Nanobody variants against a winged helix-turn-helix protein

The target is a winged helix-turn-helix domain-containing protein from Streptomyces shenzhenensis.

Target sequence: MTDGHRPAGRLALHPDTRAVTLDGRTVRLSRKEFQLLALFVAEPDTVHTAAELVRRVWHAPPLPEAGPAVDVEVARLRAKLGFPPFLHGRRGAGYRLDASALSEAGPADAEGADPE

Starting nanobody binder, numbered sequentially along the chain: QVQLQESGGGLVQAGGSLRLSCAASGGTFSSRAMGWFRQAPGKEREFVAASMGFIDFPYYADSVRGRFTISRDNAKNTVYLEMNSLKPEDTAVYYCAASNRRIYRLSRPESYGFWGQGTQVTVSS

In silico complex, binder last:
Amino acid sequence: MTDGHRPAGRLALHPDTRAVTLDGRTVRLSRKEFQLLALFVAEPDTVHTAAELVRRVWHAPPLPEAGPAVDVEVARLRAKLGFPPFLHGRRGAGYRLDASALSEAGPADAEGADPE
Amino acid sequence: QVQLQESGGGLVQAGGSLRLSCAASGGTFSSRAMGWFRQAPGKEREFVAASMGFIDFPYYADSVRGRFTISRDNAKNTVYLEMNSLKPEDTAVYYCAASNRRIYRLSRPESYGFWGQGTQVTVSS
């Protein structure tokens, strides 16, 4: 079931530069910030626990002391994005990105032309 | 423009292994996310795996996680899909894809603007 209404997206990843476009602005991210955002974008509308993020992004066992590092990096990511309302979560509860924040590529971008 | 050529498909018995390769030419490779998709007869093309190249964690569809490994060699402009513990339901045409400049969902075909012609993988029971 496709929705018959598709709102304009706010967020797009630029893998070539570790940057993100948000509401027309380009925001440069650290490697870890970009890796977190890329995972959230790949699996939107899904709660990602700190344990999962430690394992998948840090490639480390999910020891209790590793959660605060995740929380710090997500906090930095949120600040750089201007505290977007579509990135949910808090310490201990995990994190989720709303799929509604994601744009589709424009027709030229989506049609296989190299945009530049 | 990016051009993609898959190879390595074939016939294999269940439990066996294959390694697919995808050679890229005609554009920048190292700055793009690369994905593998597959399409069985009568079904929609489905996501298999993706590598972003500039970050070091791949993504996998749940149905292949633990059995398939995506990797890339930027010096050779090639992405690989190592397929182990193959099952008959893995039978499909496998497509290599390279991302658009903007990506919002790596598992969605719409994020990929360039596609290979596909290579057939057939897993016999």

Every structure and outcome here is a model's prediction, and none comes from an experiment.

Variant 1. Does replacing the binder's Met52 with Gln and Tyr104 with Phe enhance binding? Prediction: No, it reduces binding. In the starting design, Met52 in CDR2 rests on the target's helical Ala38, and Tyr104 in CDR3 lies against the target's Ser103 and Glu104. The variant cannot be placed reliably. A polar amide may suit the alanine poorly, or the tyrosine hydroxyl may be missed, but the effects cannot be separated. The starting design remains the incumbent, the best so far.

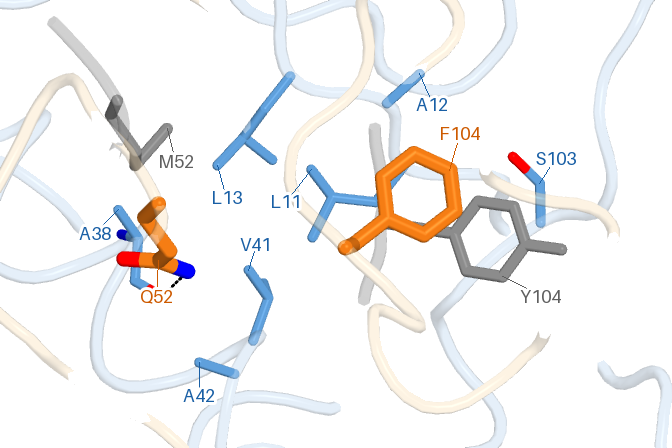
Met52 to Gln and Tyr104 to Phe near the target's Leu13, Ala38 and Ser103, with old side chains gray, new ones orange and target residues blue. These views use one predicted model apiece and draw its polar contacts as dashes; some don't hold up in repeat predictions, and the text doesn't count them.

Variant 2. Do Ser31 to Arg and Phe114 to Val together weaken or strengthen the binder's grip? Prediction: Neither, the grip is essentially unchanged. Ser31 in CDR1 only grazes the target's Pro15 and Asp16, while Arg leans on Asp16. Phe114 in CDR3 brushes the target's Asp114, a contact Val gives up. The binder's Arg102 also reaches target Glu111, and its Arg108 forms a salt bridge with target Glu104, without net benefit. Neither replacement is kept.

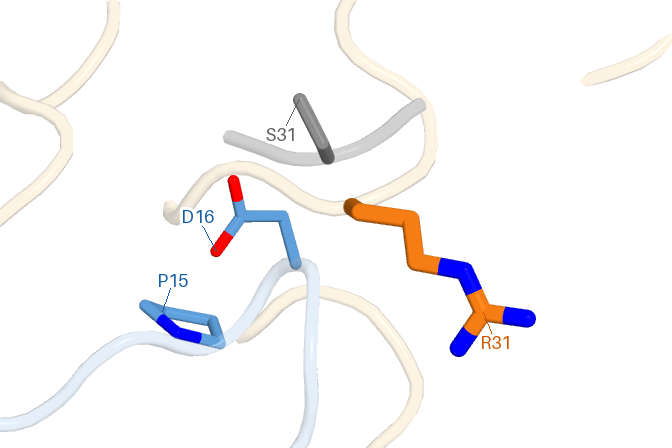
Ser31 to Arg beside the target's Pro15 and Asp16.

Variant 3. Is the effect of the binder's Phe54 to Ser on affinity positive, negative or null? Prediction: Null. This CDR2 ring lies against the target's Pro15 and Phe34, which the small serine hardly reaches. The binder's Ile55 now meets Phe34, and its Arg108 pairs with target Glu104, perhaps making up for the lost ring. The incumbent stays.

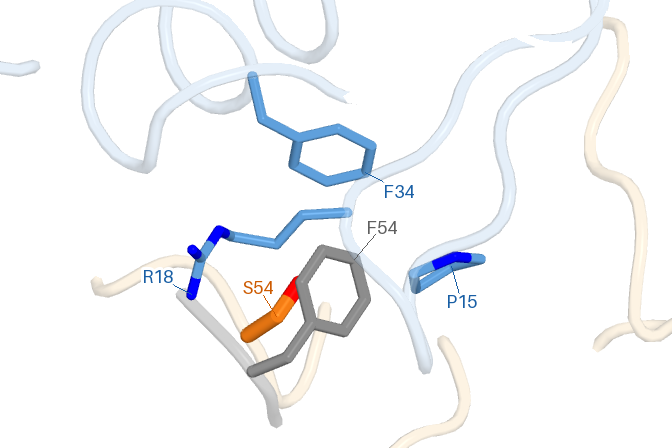
Phe54 to Ser near the target's Pro15, Arg18 and Phe34.

Variant 4. How does the binder's Ser31 to His affect the bound state? Prediction: The bound state is about as stable as before. Serine makes only glancing contact with the target's Pro15 and Asp16, so there may be little to lose. The histidine variant's placement is uncertain, however, leaving no dependable contacts to explain the result. It is not kept.

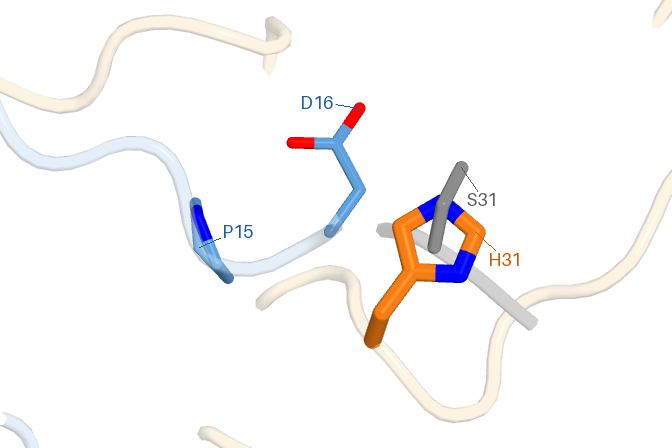
Ser31 to His beside the target's Pro15 and Asp16.

Variant 5. Does Arg102 to Lys in the binder's CDR3 enhance binding? Prediction: No, binding is about the same. Arginine lies across Ala12 and His14 on a target strand. Lysine retains only His14, while the binder's Phe114 picks up target Ala113. Another long, positive side chain seems to serve here, and the incumbent stands.

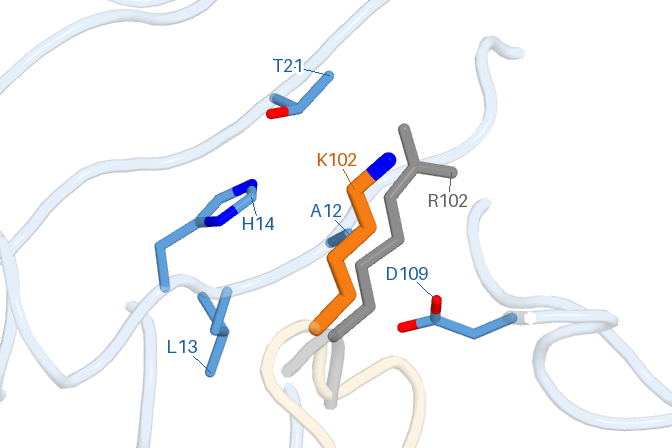
Arg102 to Lys near the target's Ala12, His14 and Asp109.

Variant 6. Does the binder's Arg101 to Lys weaken or strengthen its grip? Prediction: Neither, to any clear degree. This CDR3 arginine forms a salt bridge with the target's Asp16. Lysine instead lies against Asp114 and Glu116 at the target's acidic end. Trading one acidic neighbourhood for another may explain the even result. Arg101 stays.

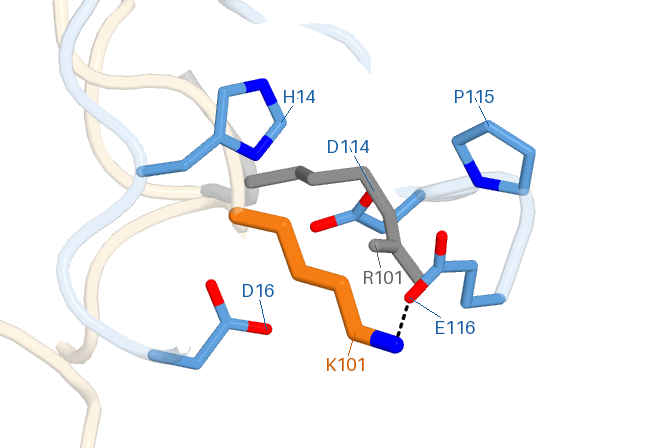
Arg101 to Lys with the target's Asp16, Asp114 and Glu116.

Variant 7. Is the effect of Arg105 to Pro in the binder's CDR3 positive, negative or null for affinity? Prediction: Positive. Both residues sit against the target's Pro44 and Leu102, a nonpolar patch with no obvious use for a charge. The pose shifts: the binder's Ser31 hydrogen-bonds to target Asp16, its Asn100 meets target Asp109, and its Ile103 reaches target Val41. Proline restricts the backbone and may hold the loop in a shape that fits. This variant becomes the incumbent.

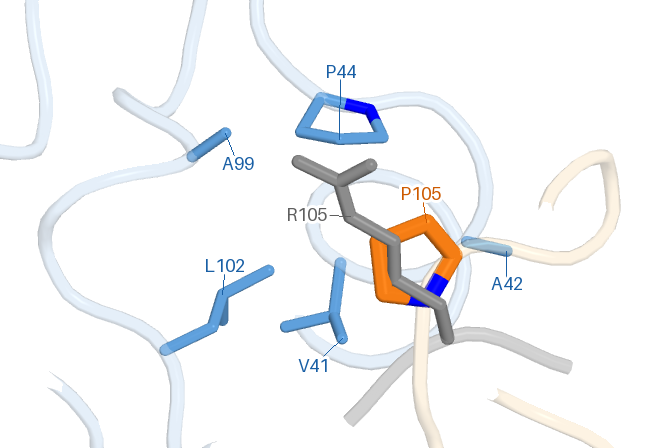
Arg105 to Pro near the target's Val41, Pro44 and Leu102.

Variant 8. What does the binder's Ser31 to Ile do to the bound state? Prediction: The bound state is greatly destabilised. Ser31 now hydrogen-bonds to the target's Asp16, which an isoleucine side chain cannot do, and no reliable pose emerges. A bulky, nonpolar group branching next to the backbone may fit badly beside the aspartate in the shifted arrangement. The incumbent is retained.

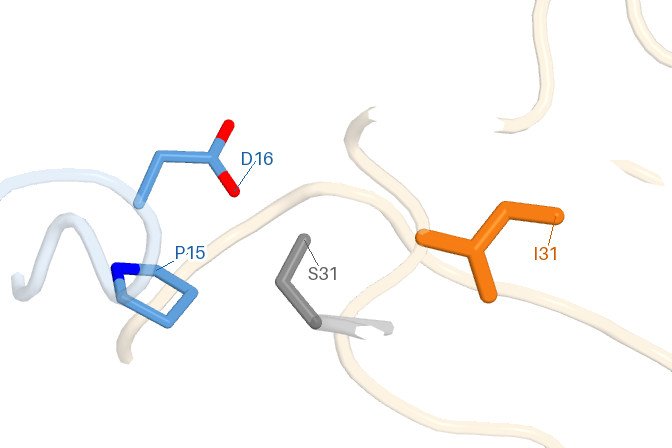
Ser31 to Ile, laid onto the earlier design's pose beside the target's Pro15 and Asp16.

Variant 9. Does Ile103 to Leu in the binder's CDR3 enhance binding? Prediction: Yes, by a wide margin. Both residues make a backbone-to-backbone hydrogen bond with the target's Leu13 and nestle against its Leu13, Pro15 and Val41. Leucine exchanges contact with target Phe34 for Ala38. Branching one carbon farther out, it probably fits better into this hydrophobic pocket between strand and helix. The binder's Arg101 regains its salt bridge to target Asp16, while Ser31 loses its hydrogen bond there, so that bond appears dispensable. This is the new incumbent.

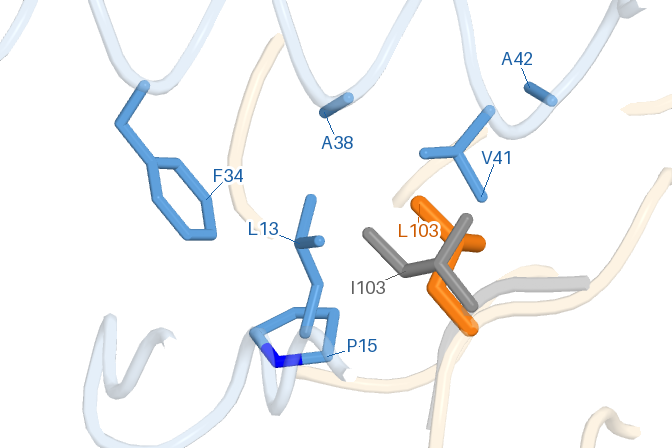
Ile103 to Leu among the target's Leu13, Pro15, Phe34, Ala38 and Val41.

Variant 10. Does the binder's Pro105 to Val weaken or strengthen its grip? Prediction: It weakens it severely. Proline rests against the target's Pro44 and Leu102, whereas the valine variant has no trustworthy placement. Valine is nonpolar and similar in size, so the loss suggests that proline's ring and backbone constraint matter beyond simple hydrophobicity. Pro105 stays.

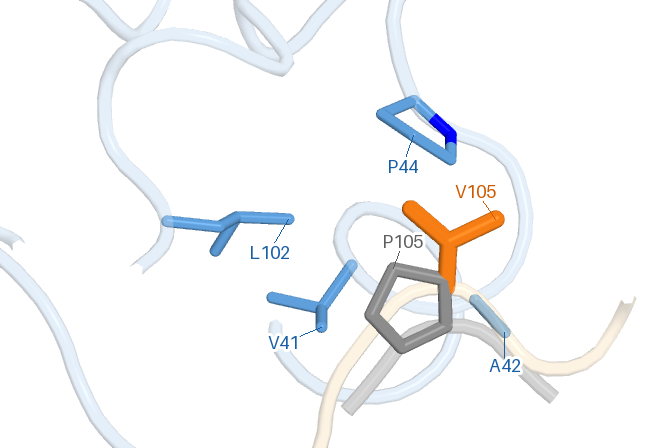
Pro105 to Val near the target's Pro44 and Leu102.

Variant 11. Is the combined effect of the binder's Pro105 to Val and Glu110 to Lys on affinity positive, negative or null? Prediction: Strongly negative. In the incumbent, Pro105 meets the target's Pro44 and Leu102, and Glu110, also in CDR3, just skims target Ala105. Again the complex cannot be modelled with confidence. Valine alone brings a large loss, so the charge reversal offers no rescue, and its own effect is unknown. Both are dropped.

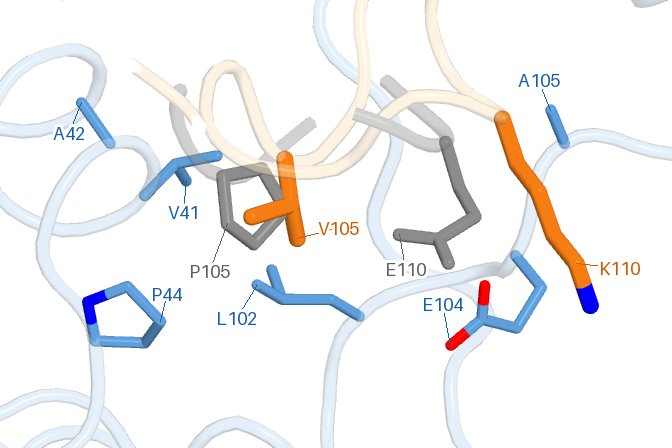
Pro105 to Val and Glu110 to Lys near the target's Pro44, Leu102, Glu104 and Ala105.

Variant 12. How do the binder's Pro105 to Ala and Ser111 to Asp affect the bound state? Prediction: The bound state is greatly destabilised. Alanine loses proline's hold on the target's Pro44 and Leu102, and Asp111 in CDR3 loses serine's faint contact with target Ala105. The pose moves. The binder's Tyr104 reaches target Leu11 and Ala12, but its Leu103 comes away from target Leu13, Ala38 and Val41. This fits the idea that proline positions the pocket-filling leucine, although the aspartate may share the blame. The incumbent holds.

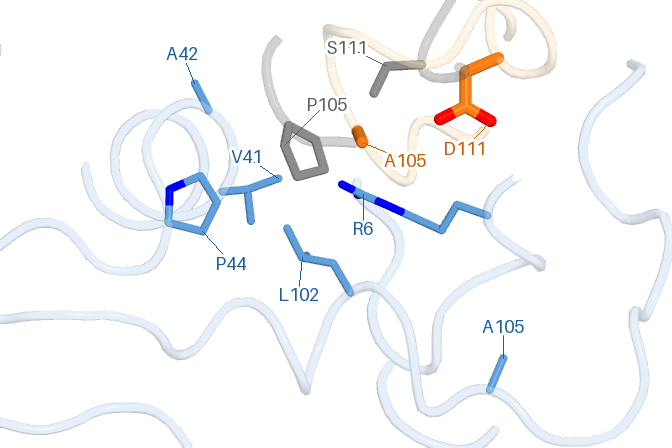
Pro105 to Ala and Ser111 to Asp near the target's Pro44, Leu102 and Ala105.

Variant 13. Do the binder's Tyr59 to Lys and Tyr104 to Leu enhance binding? Prediction: Yes, they enhance it. At CDR2 position 59, both residues lie against the target's Glu43, where a positive charge may be welcome, though no salt bridge appears. Tyr104 touches the target's Ser103, Glu104 and Ala105 and hydrogen-bonds to its Asp109, while leucine keeps only Ala105. The binder's Arg102 gains a hydrogen bond to the backbone of target Ser103, perhaps using room the ring vacates. Neither replacement can be credited alone, and both enter the new incumbent.

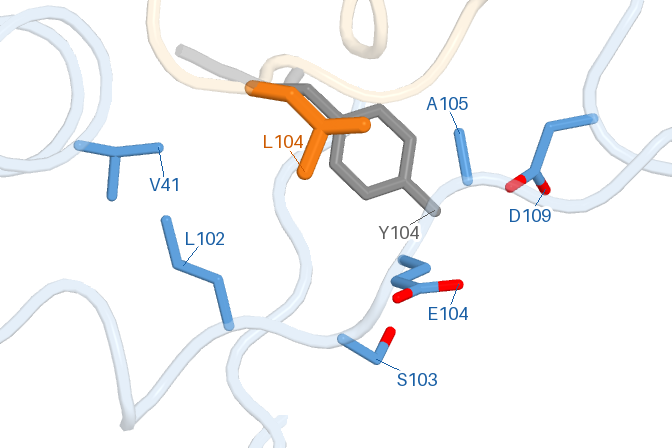
Tyr104 to Leu near the target's Ser103, Glu104, Ala105 and Asp109.

Variant 14. Does the binder's Leu103 to Asn weaken or strengthen its grip? Prediction: It weakens it sharply. Leucine fills the space among the target's Leu13, Pro15, Ala38 and Val41, and with asparagine no dependable pose is found. The two are alike in size and branching, so the likely cost is burying a polar amide among side chains that cannot hydrogen-bond to it. Leu103 stays.

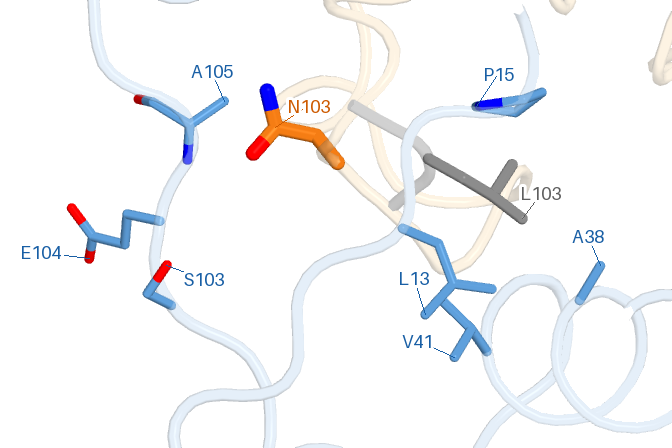
Leu103 to Asn, laid onto the earlier design's pose among the target's Leu13, Pro15, Ala38 and Val41.

Variant 15. Is the effect of Thr28 to Val in the binder's CDR1 positive, negative or null for affinity? Prediction: Null. Neither residue keeps consistent contact with the target, so exchanging a hydroxyl for a methyl probably matters little. The binder's Asn100 loses touch with target Asp109 at no evident cost. The incumbent is unchanged.

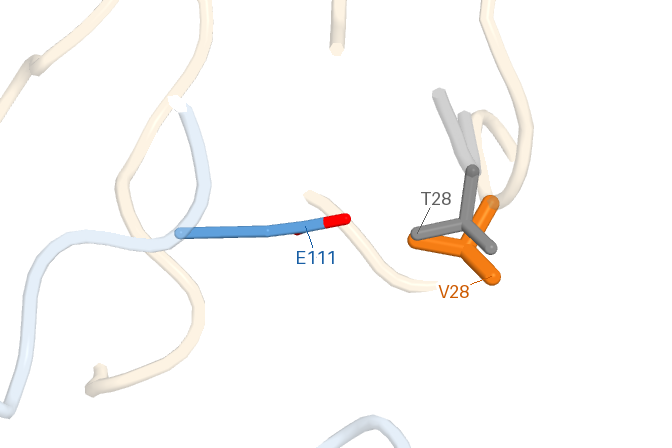
Thr28 to Val, shown with the target's Glu111.

Variant 16. What does the binder's Leu103 to Ile do to the bound state? Prediction: The bound state is destabilised. Isoleucine keeps the backbone bond to target Leu13 and all of leucine's pocket neighbours, and adds target Phe34. The binder's Ser31 recovers its hydrogen bond to target Asp16, but its Arg102 loses one to the backbone of target Leu11. Branching close to the backbone may disturb the loop's fit along the strand, and touching more residues does not compensate. Leucine is retained.

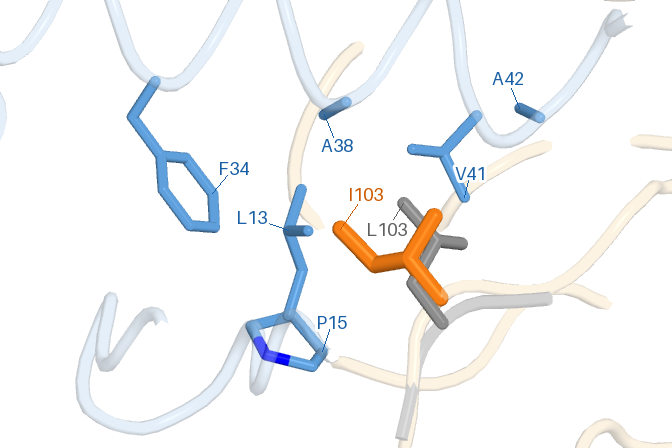
Leu103 to Ile among the target's Leu13, Pro15, Phe34, Ala38 and Val41.

Variant 17. Does the binder's Ser31 to Met enhance binding? Prediction: No, binding is essentially unaltered. Serine rests against the target's Asp16, and methionine extends to Pro15 too, while the binder's Asn100 loses target Ala110. A flexible nonpolar chain is tolerated, so isoleucine's earlier loss may reflect its branching or the different incumbent. Ser31 stays.

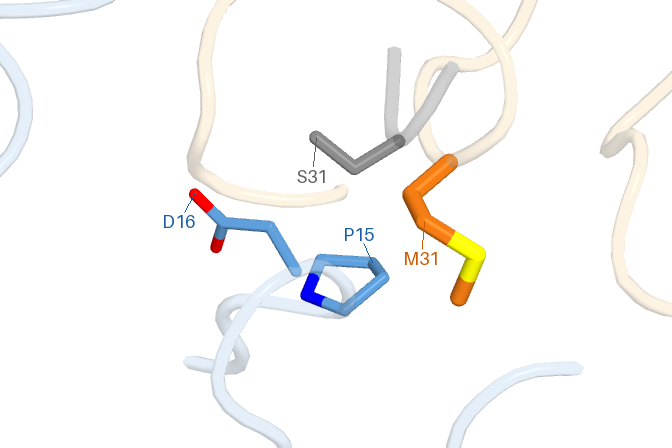
Ser31 to Met beside the target's Pro15 and Asp16.

Variant 18. Does the binder's Ser31 to Lys weaken or strengthen its grip? Prediction: Neither, the grip is much the same. Like serine, lysine lies against the target's Asp16, and it forms no salt bridge. The binder's Arg101 already pairs with that aspartate, which may leave little for another positive charge to gain. The incumbent stands.

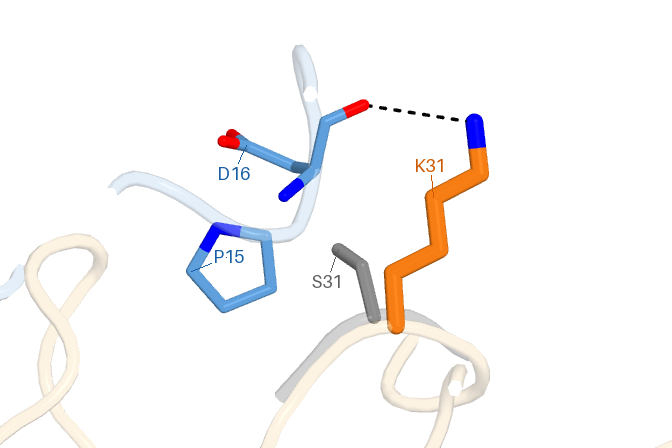
Ser31 to Lys beside the target's Pro15 and Asp16.

The best design overall is variant 13, carrying Tyr59 to Lys, Ile103 to Leu, Tyr104 to Leu and Arg105 to Pro. It is predicted to bind far better than the start, with a confidently modelled interface.

Its sequence is: QVQLQESGGGLVQAGGSLRLSCAASGGTFSSRAMGWFRQAPGKEREFVAASMGFIDFPKYADSVRGRFTISRDNAKNTVYLEMNSLKPEDTAVYYCAASNRRLLPLSRPESYGFWGQGTQVTVSS

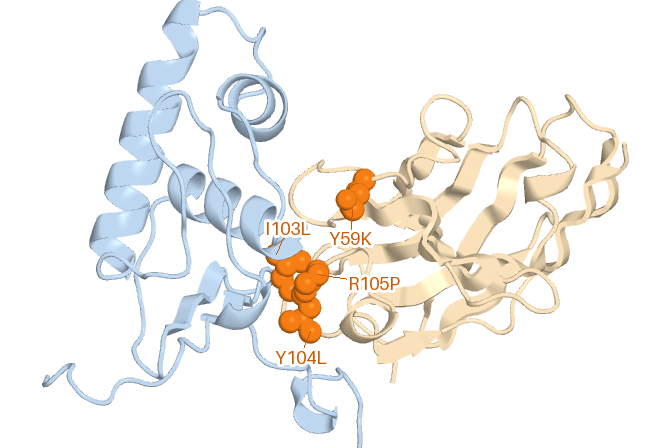
The whole final complex, with the target pale blue, the binder pale orange and side chains that differ from the start as orange spheres.

For this target, the predictions favor an interface carried by CDR3. Binder position 103 wants leucine in the pocket of target Leu13, Pro15, Ala38 and Val41, with its backbone bonded to Leu13. Position 105 wants proline against target Pro44 and Leu102, next to a backbone hydrogen bond from the binder's Leu106 to target Ala42. Long, positive side chains suit positions 101 and 102, where the binder's Arg101 pairs with target Asp16 and its Arg102 bonds to target Leu11 and Ser103, despite lying near the like charge of target Arg10.

In CDR2, the binder's Met52, Phe54, Ile55 and Phe57 cover the target's helical face with nonpolar side chains, though Phe54 is replaceable in the starting design. Lysine at binder position 59, beside target Glu43, and leucine at 104 are favored as a pair. The CDR1 replacements bring no predicted gain. The changes to avoid are a polar or beta-branched residue at 103, giving up proline at 105, isoleucine at 31, and the combination of Gln52 with Phe104.